The target is a DUF3617 domain-containing protein from an unclassified Sphingomonas, and the sequence used here may represent a single domain of it: MAGAVAATLALPLAAADAPTLAVLRGLELGQWQLREIGPRGGERSICLGDMETLIQLQHPRGGCSRYVIDDRTAHGTIHYTCPGSGYGRTTIDLVTPRSVRIETQGVASGAPFHLELNARRMGACTGS

Its binding site lies mainly on β-strands and is approached by two helices of a 64-residue minibinder, whose starting sequence is: MTNKEKYLILKKGVNILDGIKDALIDFYKKNKPEQADEMSKIIEFIMDERALGLISFVKKLMDQ

The predicted pose of the binder on its target:
Amino acid sequence: MAGAVAATLALPLAAADAPTLAVLRGLELGQWQLREIGPRGGERSICLGDMETLIQLQHPRGGCSRYVIDDRTAHGTIHYTCPGSGYGRTTIDLVTPRSVRIETQGVASGAPFHLELNARRMGACTGS
Amino acid sequence: MTNKEKYLILKKGVNILDGIKDALIDFYKKNKPEQADEMSKIIEFIMDERALGLISFVKKLMDQ
């Protein structure tokens, strides 16, 4: 049944891995400020222990599948889907070594969203 | 039409698309279980693409 072993090769690529974006690998962990672009834009500060958090800001839980659409050094687009919770598509553009522009859109718990953010590293995470 | 009304129409539209997506996935799970995992990923990607297009379109209308 050597053919059955070869059939497992037909599965390897797509589904099991949680791929990431090259643009995130050049960014430092730490305290990041996220500022929403727009007339009602707010801002918040977050201590990032994992830069991949920026992919799923509207779905912070794990258990989602991801599909890379575009993966260049300074620009990445990734689609994620979280069955029962929603889905999104996130584009991250490198602006400086310590700042990115993020566009993310999708549906979270039945509510459509479309956000544009500037994210900038402020330094090491502060105290508690 | 107000931006609130446009958003409510968008919300209805994406919920309809999500319902169709769930129905297609459920069909494969019940009728072609050996293919269900692969087909679910394909169906989710395609249907999510349609919803993202609708979101982008309505966002442009709201920004006018």

From helix 1, binder Y7, L10, K11 and V14 surround target P112, with Y7 hydrogen bonding to its backbone, while binder D18 bonds to target Y87. Helix 2 runs across target H79, Y87, R89, Q105 and H114. All structures and outcomes described here are computed predictions, not laboratory measurements. Each mutant is built from and compared with the best design so far, termed the template.

By the model's reckoning, the F45→N + A51→D mutant is a far weaker binder than the starting template, and it cannot be placed reliably on the target. Binder F45 has no stable contact beforehand, whereas A51 rests against target Y87. A carboxylate may be poorly tolerated beside that ring, although the two effects cannot be separated.

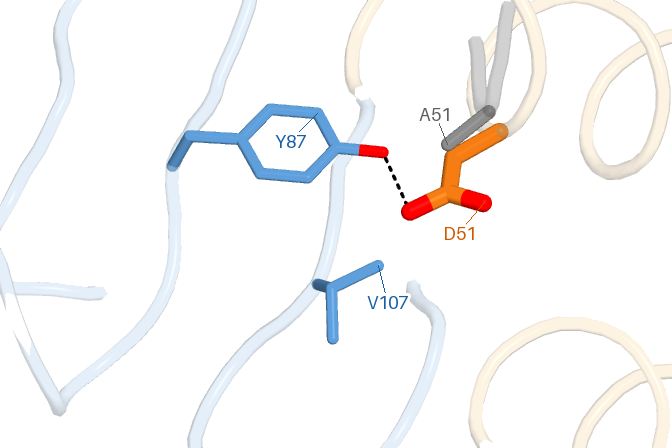
A51→D beside target Y87 and V107, with the old side chain in gray, the new one in orange and target residues in blue. Here and below, any dashes link polar atoms that lie close in one sampled model; the text goes by what most predictions agree on, which may be fewer bonds.

The I46→T + D48→N mutant looks, in prediction, like a better binder and becomes the template. Binder position 46 makes no lasting contact in either form. N48 stays against target H79 and Y87 but moves its hydrogen bond to target T81, while H79 bonds instead to binder E49. A neutral amide may suit this arrangement, though neither substitution is tested alone.

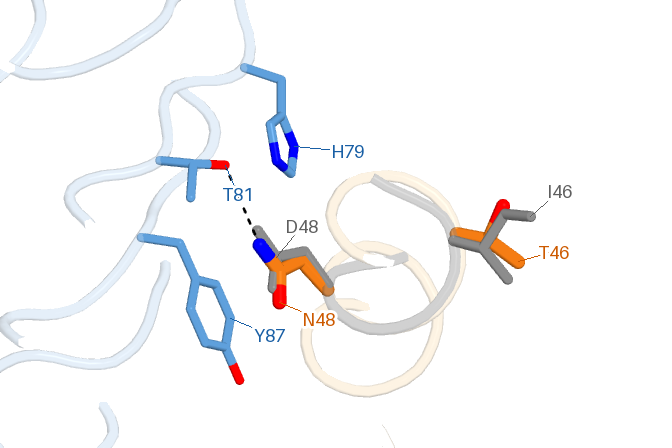
I46→T + D48→N with target H79, T81 and Y87.

Applied to the template, S56→A is predicted to disfavor binding. Both side chains only graze target Q105. Elsewhere, binder D18 loses target Y87 and binder V14 loses target P112, while binder I55 regains target H114. The local contacts do not explain the decline.

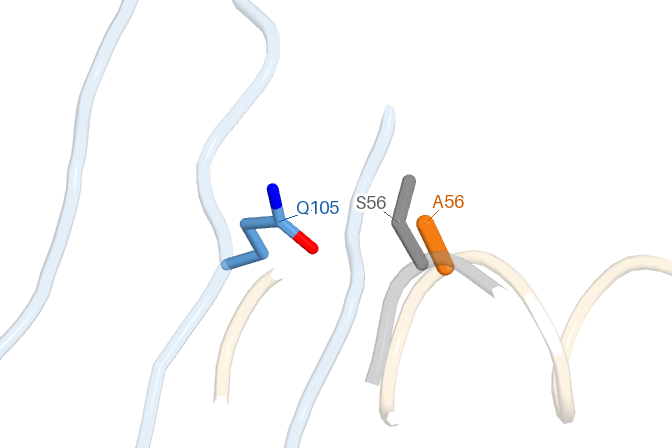
S56→A beside target Q105.

The F45→I mutant is expected to bind much as the template does, and is not retained. The phenylalanine lies on target I69 and H79, whereas the isoleucine meets target Y67, so one nonpolar contact plausibly stands in for another.

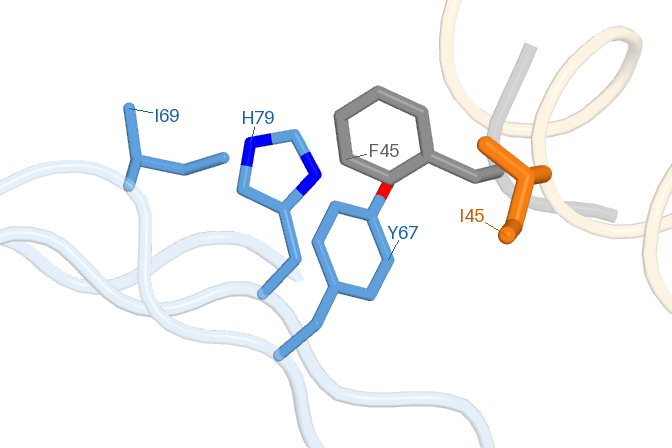
F45→I with target Y67, I69 and H79.

As modelled, N48→L + E49→D gives a far weaker binder, with no dependable placement on the target. Leucine cannot reproduce the hydrogen bond from binder N48 to target T81. Aspartate keeps the charge of binder E49 but may be too short to maintain its salt bridge to target R89 and its bond to target H79. Either change could be responsible.

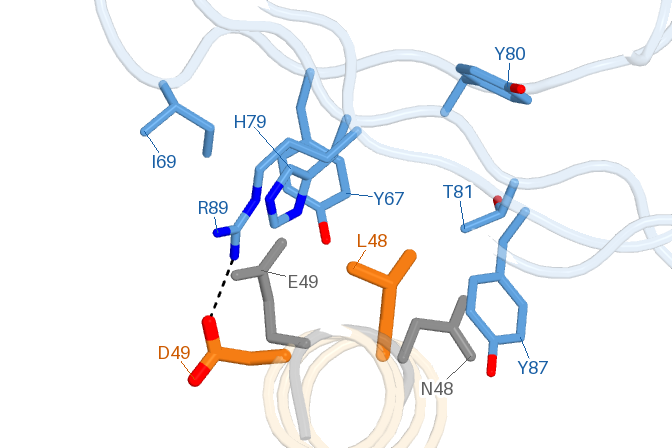
N48→L + E49→D among target residues including H79, T81, Y87 and R89.

The K41→E mutant looks like neither a better nor a worse binder in the model, so the template stands. The lysine has no persistent partner and the glutamate only brushes target Y67, suggesting that this position is too peripheral for its charge to matter much.

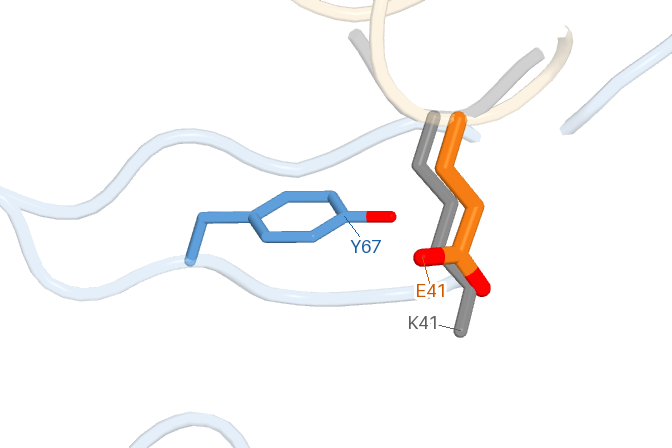
K41→E near target Y67.

Together, K11→V + E44→L are computed to disfavor binding. Valine preserves the lysine's contact with target P112, and leucine settles on target T81 and P83, where the glutamate scarcely reaches T81. Binder D18 parts from target Y87 as binder L52 meets it. These mixed changes offer no clear cause, but show that added nonpolar contact need not improve a design.

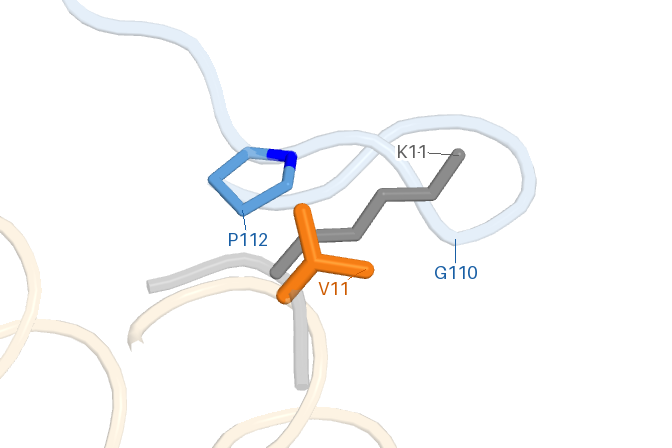
K11→V with target G110 and P112.

The N48→Q mutant should, by prediction, bind more avidly, and it becomes the template. The asparagine hydrogen bonds to target T81, whereas the glutamine bonds to both target H79 and T81 while remaining against Y87. Its extra methylene probably gives the amide the reach to bridge these polar side chains. The gain comes even though binder D18 loses target Y87 and binder V14 loses target P112.

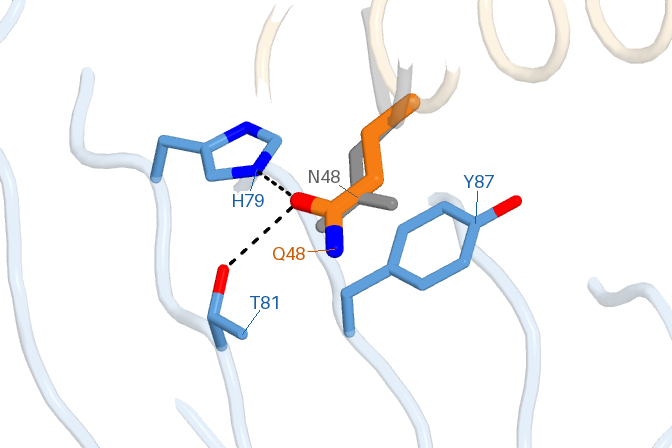
N48→Q with target H79, T81 and Y87.

By the model's estimate, Y7→K + I55→Y yields a far weaker binder whose position on the target is unresolved. In the template, binder Y7 lies on target P112 and bonds to its backbone, while binder I55 fits against target G106, P112 and H114. Lysine removes a ring from one side of the proline, and tyrosine may crowd the other.

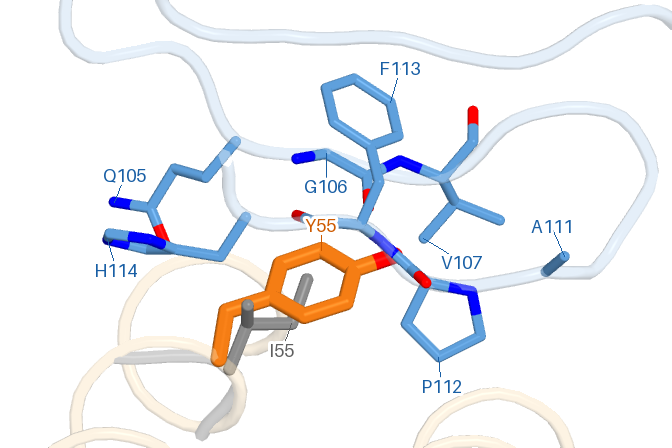
I55→Y, superposed on the template's pose, among target residues including G106, P112 and H114.

The K59→N mutant looks like a much worse binder in the prediction. The asparagine keeps the lysine's contact with target H114 and even adds a hydrogen bond to it. In helix 1, however, binder Y7 loses its bond to the target P112 backbone and meets target A111, while binder K11 bonds to the backbone of target G110. This distant rearrangement may outweigh the local gain.

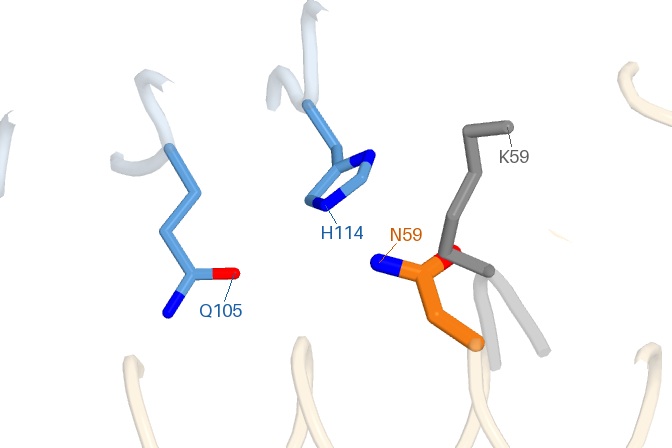
K59→N with target Q105 and H114.

Introduced into the template, L10→I strongly disfavors predicted binding. Both isomers contact target P112, but again binder Y7 loses its backbone hydrogen bond and binder K11 gains one to target G110. Branching closer to the main chain may alter how helix 1 sits around the proline.

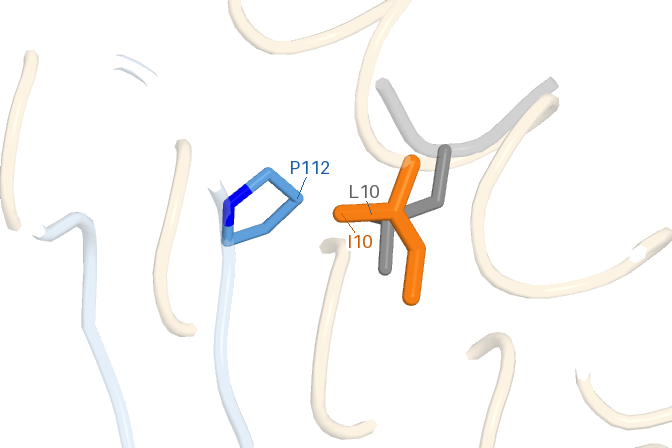
L10→I beside target P112, with the template superposed on the mutant's pose.

The Y7→R mutant is expected to bind far less avidly than the template. Arginine finds no stable partner, so the tyrosine's packing and hydrogen bond at target P112 both disappear, and binder K11 also leaves the proline. Aromatic rings stack well on proline, and this single substitution suggests that a long, flexible cation cannot replace the ring and its hydroxyl.

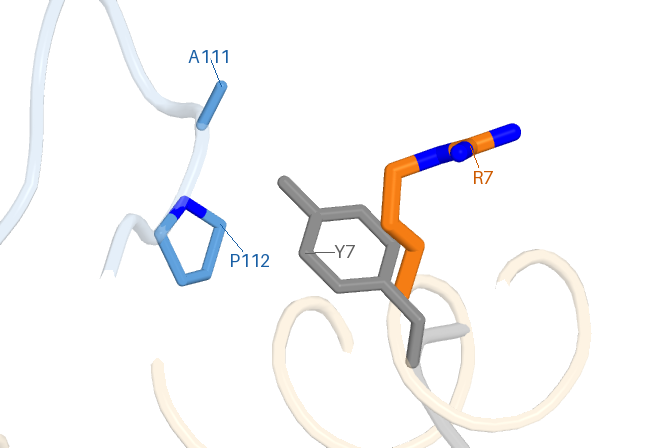
Y7→R with target A111 and P112.

According to the model, F45→Y + E49→P produces a far weaker binder. The ring at binder position 45 moves from target H79 to Y67, and the proline hardly reaches target R89, which forms a salt bridge with the template's glutamate. Loss of that charge pair and distortion of helix 2 by proline are both plausible causes, and the tyrosine may contribute.

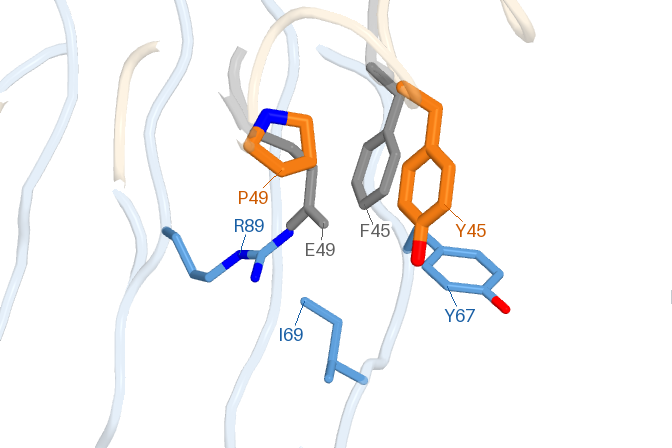
F45→Y + E49→P with target Y67, I69 and R89, the template superposed on the mutant's pose.

The E44→T + Q48→N mutant looks, as computed, like a worse binder. Binder position 44 only skims target T81 with either side chain. Position 48 keeps its bond to T81 but gives up the one to target H79, which pairs with binder E49 instead. This agrees with the earlier comparison of the two amides, although an effect of the threonine is not excluded.

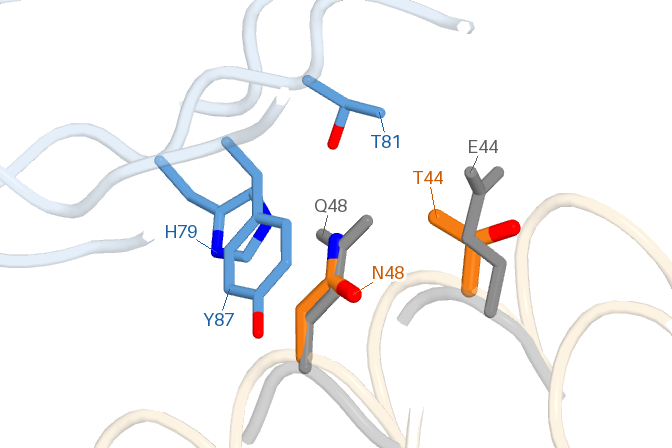
E44→T + Q48→N with target H79, T81 and Y87.

Applied to the template, G19→Q + L52→F favors predicted binding, and both substitutions are carried forward. Binder position 19 has no sustained contact before or after. At position 52, leucine touches target R89 and Q105, whereas phenylalanine also covers target H79, Y87, G88 and G106. Glycines lack side chains and probably leave a hollow that the ring fills. Binder V14, F45 and E49 also recover contacts with target P112, I69 and H79, respectively. The phenylalanine is the likelier contributor, but no mutant isolates it.

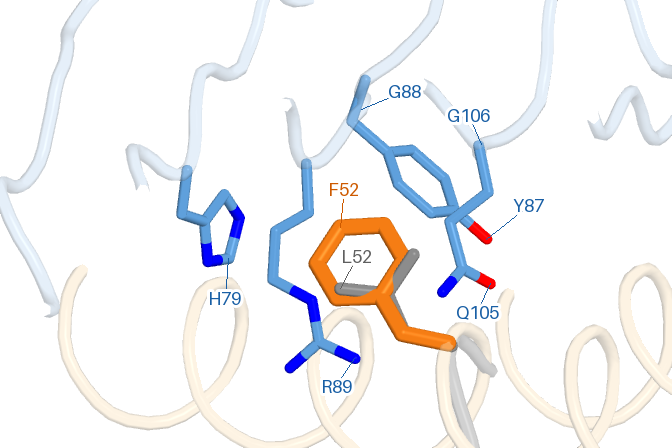
L52→F with target H79, Y87, G88, R89, Q105 and G106, the earlier binder superposed on the mutant's pose.

The L10→I + E49→R mutant is predicted to bind far less avidly than this template. Arginine forfeits the glutamate's bonds to target H79 and R89, only grazes target I69 and H79, and may be repelled by R89. The isoleucine stays on target P112, but binder Y7 again loses its hydrogen bond there. Because L10→I is already very damaging alone, the arginine's share is uncertain.

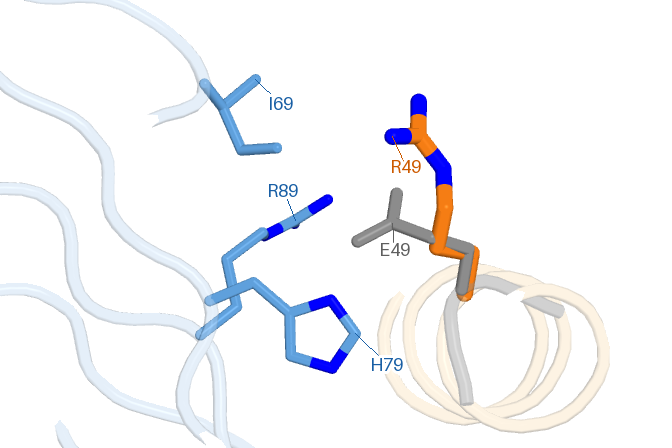
E49→R with target I69, H79 and R89.

By the model's reckoning, K11→L + E49→V gives a weaker binder. Leucine makes only glancing contact with target G110 and P112, where lysine rests on the proline. Valine can form neither the salt bridge to target R89 nor the hydrogen bond to target H79. Both helices thus lose interactions, and either loss may matter.

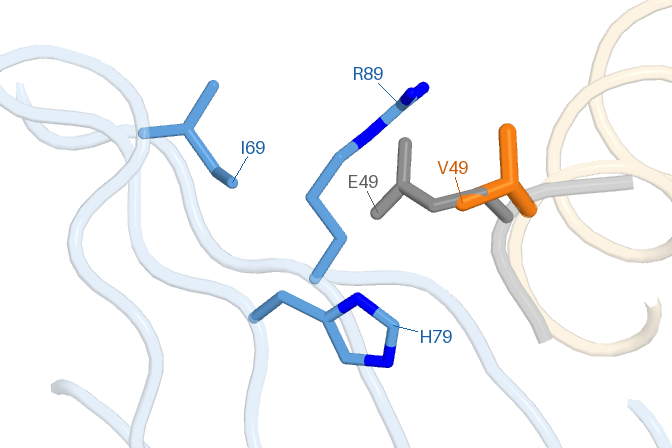
E49→V with target I69, H79 and R89.

The best design overall carries G19→Q + I46→T + D48→Q + L52→F. It has a confidently modelled interface and is predicted to bind far better than the starting design. Its sequence is: MTNKEKYLILKKGVNILDQIKDALIDFYKKNKPEQADEMSKIIEFTMQERAFGLISFVKKLMDQ

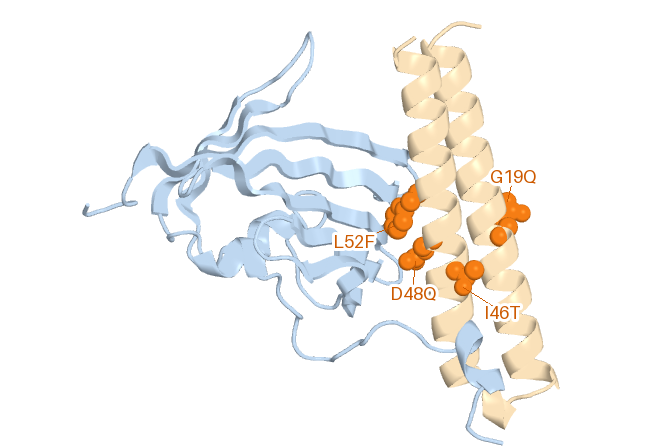
The final complex, with the target in pale blue, the binder in pale orange and the side chains that differ from the start as orange spheres.

The predictions favor a binder that holds two regions of this target at once. Around target P112, they favor tyrosine at binder position 7 and leucine at 10, accompanied by K11, V14 and I55, with lysine at 59 against target H114. Every mutant that loses the hydrogen bond from binder Y7 to the target backbone fares far worse. On the strands, they favor glutamine at binder position 48 to bridge target H79 and T81, glutamate at 49 to pair with target R89, and probably an aromatic ring at 52 over target G88 and G106. Binder position 45 accepts phenylalanine or isoleucine, and position 41 either charge.

The predictions argue against arginine at binder position 7, isoleucine at 10 and asparagine at 59. Less directly, since the evidence comes from paired substitutions, they also discourage replacing binder E49 or placing leucine at 48, aspartate at 51 or a bulky ring at 55.